Student: The target is an endonuclease from Actinomycetes. Its site combines helices and loops, with exposed hydrophobic side chains among many charged ones.

Target sequence: MATDQHAVVRVVLEHHGTTFAEELGIDVAKNTPSPLFRLLVASHLLAANIDARLGLRAARALNDAGWTTAEHLAEATDDERHEVLTEARFLRKRRTAELLGRTAHECLDRWDGDLRRLRDEADGDTGRIEELVADFSGIGAVGADIFVREVQVAWPEHHPFLGGRATDGAAALGLPRTPERLAELTDEGPEAFCRLSCALVRSDMADDAAELRAEARG

Starting minibinder, 63 residues: MTGMFAAERRRFRRLFPNYRGSANEAYDDFLDWAIDTDDYDMNPDETFEALVEWARENGLGDQ

Backbone model:
């Protein structure tokens, strides 16, 4: 029984077509230091747990504290970062506070607070961008996947990028699992693909693939 | 509405095949406990392992 894959894509976008950056109010497309750094921090927080709720809540709390640049986050103390994570009801609050400080200092020390310098070093090589992002303390491979999935709207040389959690979502929906095949099912360009990639992650978390596939058939 | 990613839901079900609740129900109960115990000493992969330990201590493996 074949389901129209374009219909499945339409339905998942109708239910889940908000990117995580959009939910956090991060305008990645500006391609300026602060939104890019906020995305790196969000990627760290989203990678730290086995669901997205805790990371999103913590990312909002850090933004509300005014820590939207590498300099601001580095200037905060471990205790101040820990207090914000505690108010946000995060897990591993002490260790994450320490790792966020290290990430901020690493961003200042190597990239002058400007992740566009990291982009330039990668020179269009997606494997290299993943390595450089994963090198931040606490980010790792999972955080790098999250970062590249969302940053493609500003750094289109890495489009199409799907990420591991989105791949799982695609499989459950009976959709192609390769970025290139999946890109053929949505509007052209990195913004549309990022929305689909995030929608696939959200569907995975909602465990709603059977419902969405049924809706796509009717 | 939202919960653990599918990979972790599958892993939980493999570890607790006789548990009659959903993996996400167990996880939500674990989160309520874990947040209250603050500064739980965990490595990067420890949230799932802490869930498993919590689940065993609470008898979910005996169902």
């Amino acid at each position: 029984m074949a389901t129209d894959q374009h219909a499945v894509v339409r339905v998942v976008l109708e239910h889940h077509g908000t990117t995580f950056a959009e939910e956090l109010g991060i305008d990645v497309a500006k391609n300026t230091p602060s939104p890019l750094f906020r995305l790196l921090v969000a990627s760290h927080l989203l990678a730290a747990n086995i669901d997205a709720r805790l990371g999103l809540r913590a990312a909002r709390a850090l933004n509300d504290a005014g820590w939207t640049t590498a300099e601001h986050l580095a200037e905060a103390t471990d205790d101040e970062r820990h207090e914000v994570l505690t108010e946000a009801r995060f897990l591993r609050k002490r260790r994450t506070a320490e790792l966020l400080g290290r990430t901020a200092h690493e961003c200042l020390d190597r990239w002058d607070g400007d992740l566009r310098r990291l982009r330039d070093e990668a020179d269009g090589d997606t494997g290299r961008i993943e390595e450089l992002v994963a090198d931040f303390s606490g980010i790792g491979a999972v955080g790098a996947d999250i970062f590249v999935r969302e940053v493609q709207v500003a750094w289109p040389e890495h489009h199409p990028f799907l990420g591991g959690r989105a791949t799982d979502g695609a499989a459950a929906l009976g959709l192609p699992r390769t970025p290139e095949r999946l890109a053929e099912l949505t509007d052209e360009g990195p913004e549309a693909f990022c929305r689909l990639s995030c929608a696939l992650v959200r569907s995975d978390m909602a465990d709603d693939a059977a419902e969405l596939r049924a809706e796509a058939r009717g | 509405m939202t919960g653990m990613f599918a990979a972790e839901r599958r892993r939980f079900r493999r570890l607790f095949p006789n548990y009659r609740g959903s993996a996400n129900e167990a996880y939500d109960d674990f989160l309520d406990w874990a947040i209250d115990t603050d500064d739980y000493d965990m490595n990067p992969d420890e949230t799932f392992e802490a869930l498993v330990e919590w689940a065993r201590e609470n008898g979910l493996g005996d169902q």

How is each edit to the binder judged?

Tutor: Structures and outcomes alike come from computer prediction, with nothing measured in a lab. Each candidate is compared with the parent sequence, the best design so far.

Student: What does M42P do?

Tutor: Met42, in a binder loop, rests against target Leu91. Predicted binding is reduced. Proline keeps that contact, but binder Gly3 loses a backbone hydrogen bond to target Met205, so a stiffer loop may shift the fit elsewhere.

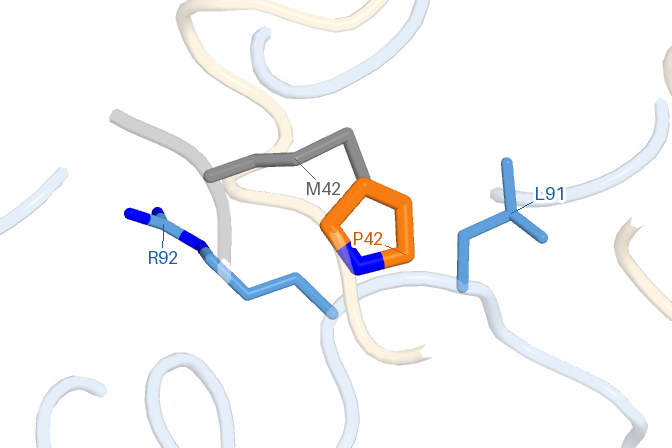
M42P beside target Leu91 and Arg92, with the old side chain gray, the new one orange and target residues blue. The close-ups each come from a single predicted structure, whose polar contacts are dashed; the text goes by what most predictions agree on, which may be fewer bonds.

Student: And T2F?

Tutor: Thr2, in the binder's opening loop, lies against target Arg53. Predicted binding is essentially unchanged. Phenylalanine also reaches target Arg202 and Met205, but this apparently adds little, and the edit is not kept.

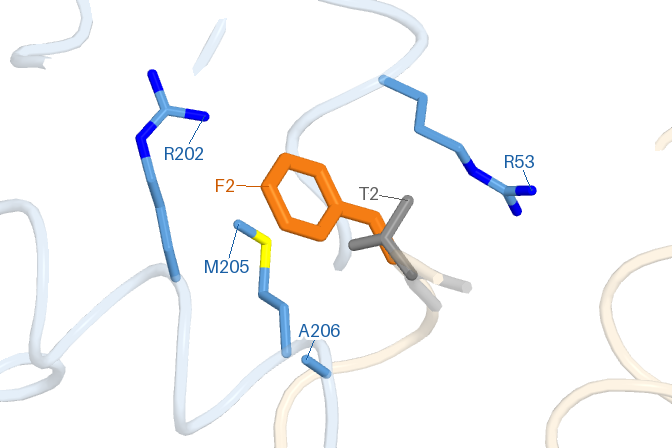
T2F with target Arg53, Arg202 and Met205.

Student: What about reversing a charge with D39R?

Tutor: The binder's loop residue Asp39 hydrogen bonds to the backbone of target Arg94. Predicted affinity decreases. Arginine loses that bond and only grazes target Leu91; a positive charge may suit this basic stretch poorly.

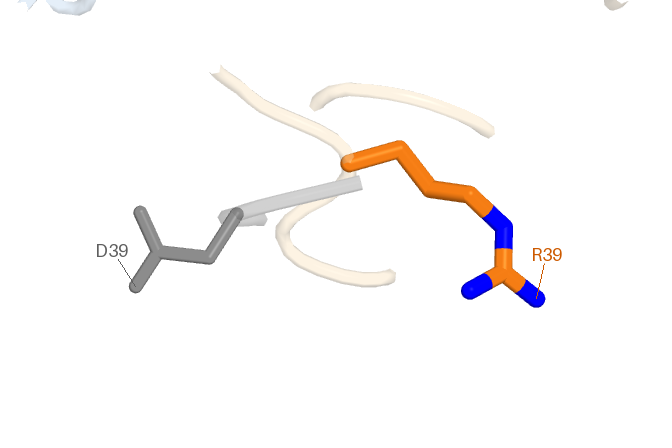
D39R, with the old binder laid onto the new pose.

Student: How does N43T fare?

Tutor: Asn43, in the same loop, just brushes target Arg92. Predicted binding is improved, and this candidate becomes the parent sequence. Threonine touches no more, but binder Leu31 and Tyr40 now meet target Leu91, and binder Ile35 gains a backbone hydrogen bond to target Lys93. The branched side chain may help position its neighbours.

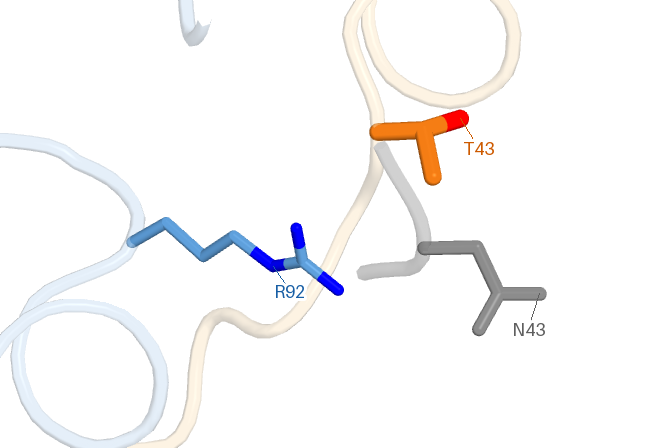
N43T near target Arg92.

Student: What happens with F5I?

Tutor: Phe5, in the opening loop, nestles among target Ile50, Asp51, Arg165 and Met205, and its backbone hydrogen bonds to that of Ile50. The predicted loss is large. No reliable pose emerges, but a shorter, branched side chain probably cannot fill the ring's space.

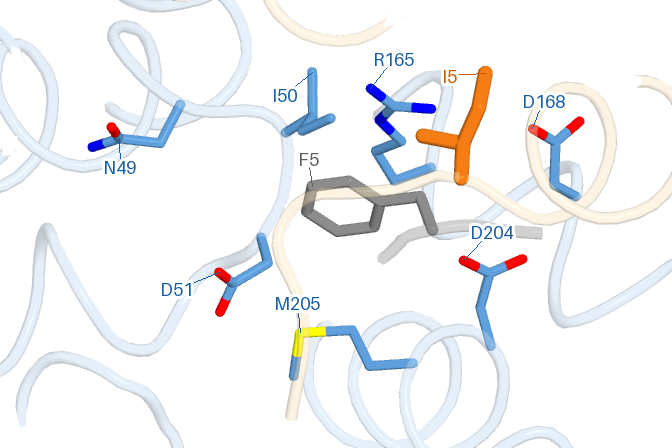
F5I laid onto the earlier pose, among target Ile50, Asp51, Arg165 and Met205.

Student: And N24M?

Tutor: Asn24, in the binder's second helix, hardly reaches target Met205. Predicted affinity decreases. Methionine only skims target Arg53, and the contacts do not explain the result.

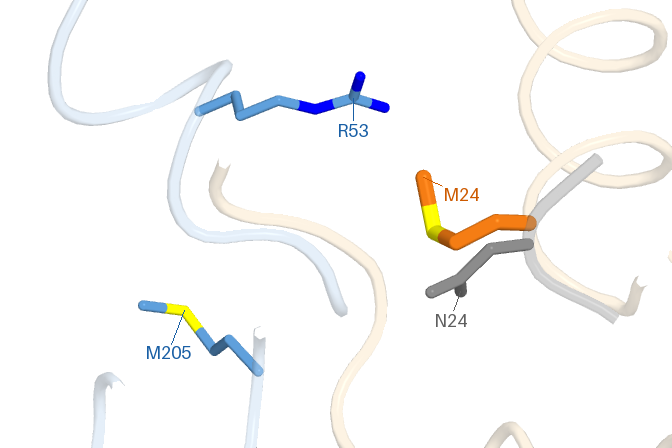
N24M with target Arg53 and Met205.

Student: What about T2Q together with L31A?

Tutor: Binder Thr2 now touches target Arg53 and Met205, with a backbone hydrogen bond to the arginine. Leu31, in the second helix, covers target Leu54 and Leu91. Predicted binding is greatly reduced. Glutamine retains only Met205, and alanine scarcely reaches Leu91. Binder Phe5 also loses its backbone bond, and binder Glu8 its salt bridge to target Arg165. Lost hydrophobic bulk is a plausible cause, though either edit could contribute.

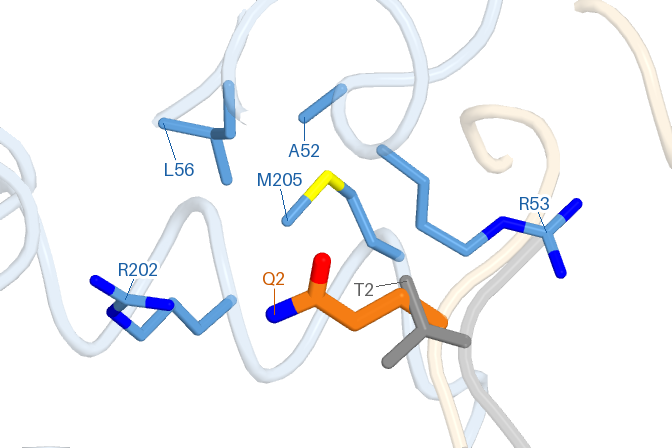
T2Q with target Arg53, Arg202 and Met205.

Student: How about L31I with P44E?

Tutor: Binder Leu31 meets those two leucines, while Pro44, in the third helix, sits against target Ala48 and Asn49. The pair brings a predicted loss. Isoleucine only brushes the leucines, and Glu44 trades proline's contacts for a backbone hydrogen bond to target Arg92. Looser packing at either position could be responsible.

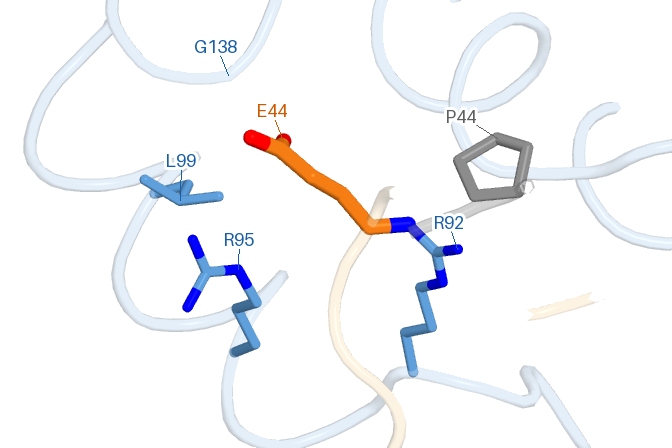
P44E near target Arg92 and Arg95, with the old binder laid onto the new pose.

Student: What do E8D and D38A do together?

Tutor: Glu8, in the binder's first helix, touches target Ile50 and pairs with target Arg165. Binder loop residue Asp38 hydrogen bonds to target His82 and pairs with target Arg94. Predicted binding is reduced. Those interactions fade, as do hydrogen bonds from binder Phe5 and Tyr27. Aspartate keeps the charge but may be too short, although its effect cannot be separated from alanine's.

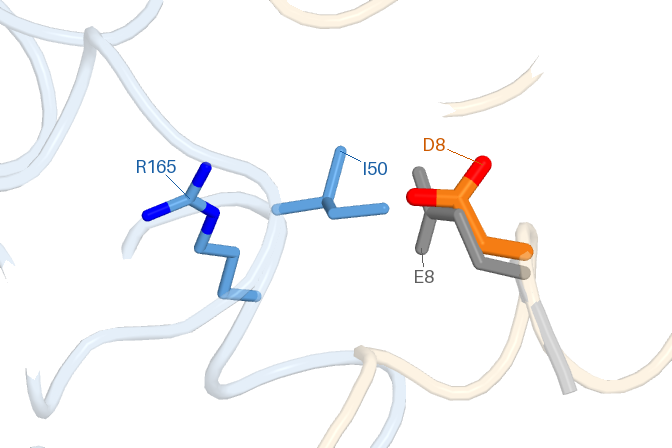
E8D with target Ile50 and Arg165.

Student: And T37Q?

Tutor: Binder Thr37, in a loop, makes a backbone hydrogen bond to target Lys93. Predicted affinity increases, so T37Q joins N43T in the parent sequence. Glutamine only grazes that lysine, leaving the gain unexplained by contacts.

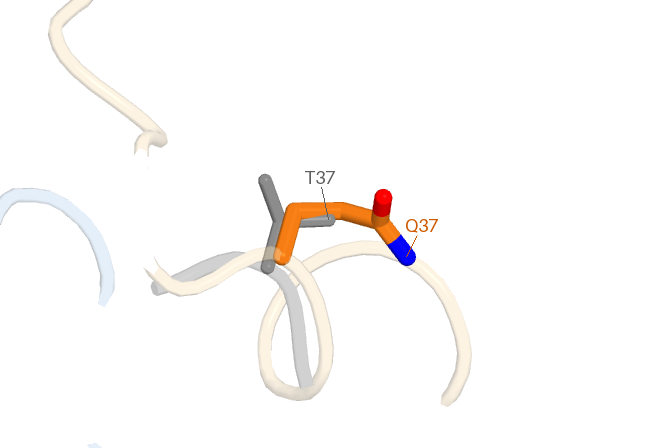
A close-up of T37Q.

Student: What does D38K do?

Tutor: In this parent sequence, Asp38 hydrogen bonds to target His82. Predicted binding stays about the same, and the edit is not kept. Lysine finds no steady partner, suggesting that the bond is dispensable.

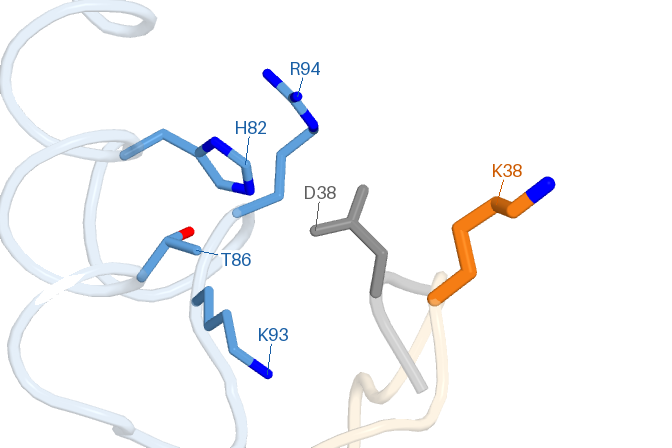
D38K with target His82, Lys93 and Arg94.

Student: How does F48S fare?

Tutor: Phe48, in the binder's third helix, presses against target Ile50. Predicted affinity decreases sharply. Serine hardly reaches Ile50, and binder Met4 loses contact with it too. The ring probably supports a hydrophobic cluster that a small polar residue cannot.

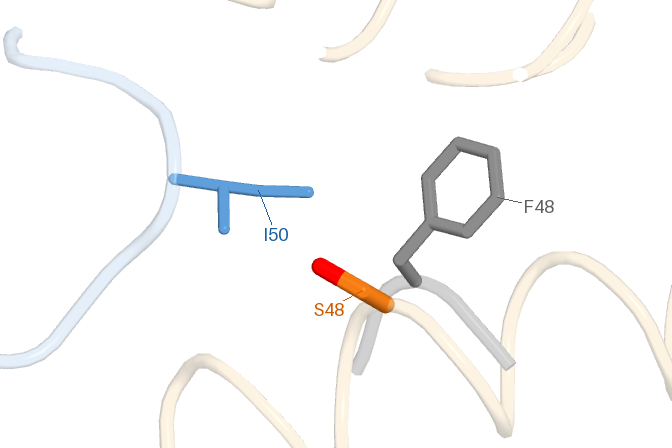
F48S beside target Ile50.

Student: What about F5G with I35Q?

Tutor: Binder Phe5 occupies its niche beside target Ile50. Ile35, in the second helix, touches target Arg89 and bonds through its backbone to target Lys93. There is a large predicted loss. Glutamine adds hydrogen bonds to Arg89, but glycine makes only faint contacts, and binder Phe48 leaves Ile50. Given F5I, the missing ring is the likelier cause, though this candidate does not isolate it.

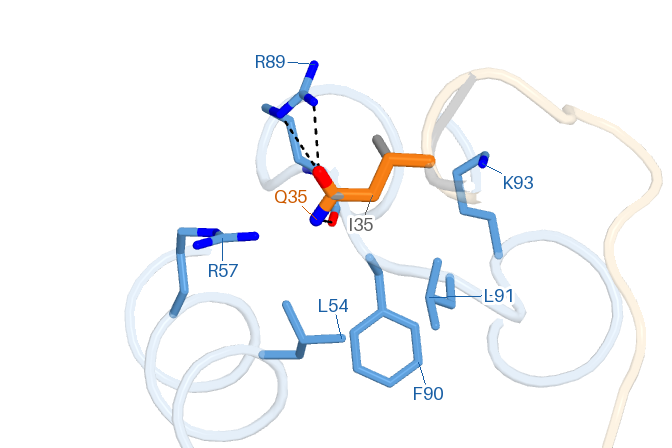
I35Q with target Arg89, Leu91 and Lys93.

Student: And E8Y with Y27W?

Tutor: Both binder residues touch target Ile50. Glu8 also pairs with target Arg165, while Tyr27, in the second helix, contacts and hydrogen bonds to target Asp51. Predicted binding is reduced. Both new rings reach Ile50 and tryptophan keeps the hydrogen bond, but the salt bridge disappears and binder Asp28 comes close to Asp51. Poorer charge matching may be the reason.

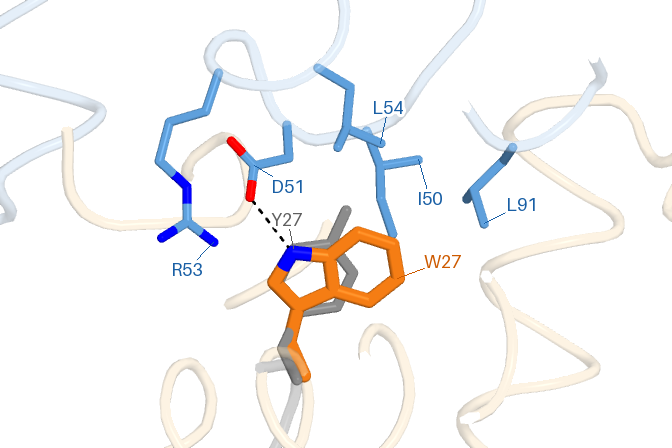
Y27W with target Ile50, Asp51 and Leu54.

Student: What happens with F5Y and R9Y?

Tutor: Binder Phe5 sits as before. Arg9, in the first helix, forms a salt bridge with target Asp207 and hydrogen bonds to the backbones of target Asp204 and Met205. Predicted affinity decreases. Tyr5 keeps the ring's contacts and adds a bond to the backbone of target Leu46, but Tyr9 only skims Asp207, and binder Glu8 loses its salt bridge. These losses may outweigh the additions, which include a bridge from binder Arg10 to target Asp204.

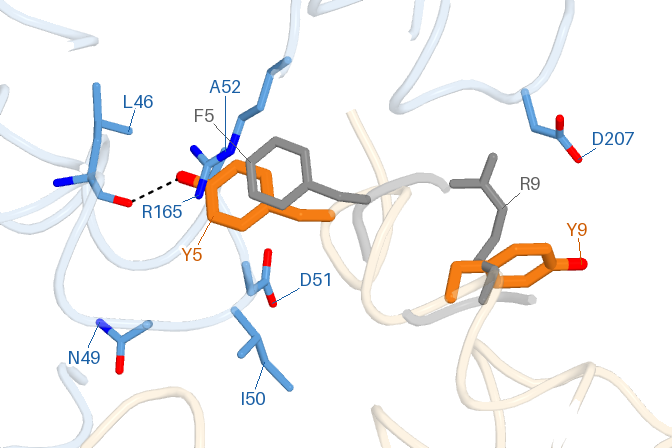
F5Y and R9Y with target Leu46, Ile50, Arg165 and Asp207.

Student: How about Y40F with M42P?

Tutor: In the binder loop, Tyr40 leans on target Leu91, and Met42 now just brushes target Arg92. The result is a predicted gain, and both edits enter the parent sequence. Phe40 keeps Leu91, while Pro42 meets both Leu91 and Arg92. Binder Asp36 gains a salt bridge to target Arg89, and binder Asp41 bonds to the backbone of target Lys93, though it loses its bridge to Arg92. The loop may fit more snugly. Since M42P alone gives a predicted loss in the starting design, proline's effect may depend on its neighbours, or Y40F may supply the benefit.

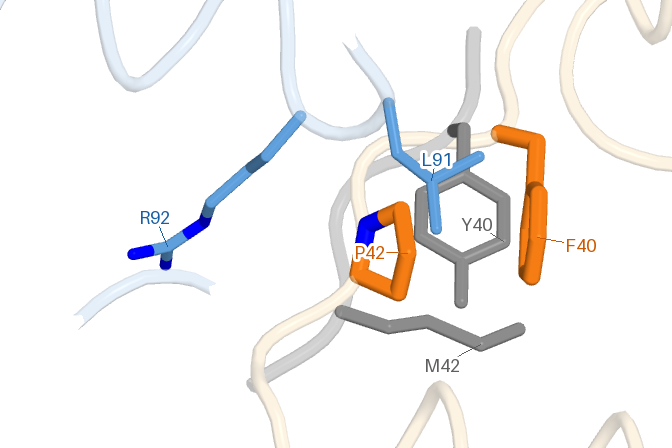
Y40F and M42P with target Leu91 and Arg92.

Student: And T43D?

Tutor: Binder Thr43 makes only glancing contact with target Arg92. Predicted binding is greatly reduced. Aspartate forms salt bridges with target Arg92 and Arg95, but binder Leu31 leaves target Leu54, and binder Thr47 leaves target Leu91. The new charge pairs may pull the binder away from its hydrophobic contacts.

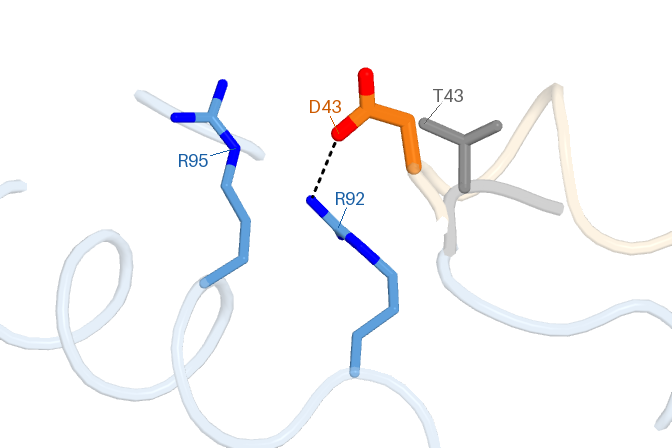
T43D with target Arg92 and Arg95.

Student: Where does that leave the design?

Tutor: The best overall carries T37Q, Y40F, M42P and N43T, all in one loop, and its predicted binding is greatly improved over the start.

Final sequence: MTGMFAAERRRFRRLFPNYRGSANEAYDDFLDWAIDQDDFDPTPDETFEALVEWARENGLGDQ

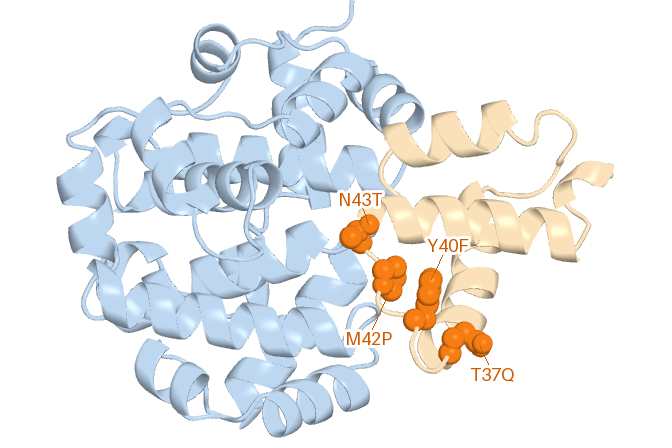
The final complex, with the target pale blue, the binder pale orange and side chains that differ from the start as orange spheres.

Student: What does this target want from a binder?

Tutor: The predictions favor a hydrophobic cluster around target Ile50, with aromatic rings at binder positions 5 and 48, joined by Met4 and Tyr27. A second patch, target Leu54 and Leu91, is covered by binder Leu31, Phe40, Pro42 and Thr47. They also favor keeping the long charged side chains of binder Glu8 and Arg9 opposite target Arg165 and Asp207, although that evidence comes from paired edits.

In the binder loop, they favor Gln37, Thr43 and the combination of Phe40 with Pro42. Position 2 tolerates phenylalanine, and position 38 lysine. They argue against smaller side chains at 5 or 48, probably against replacing Leu31, and against methionine at 24, arginine at 39 or aspartate at 43. Extra salt bridges or hydrogen bonds appear not to compensate for lost hydrophobic packing.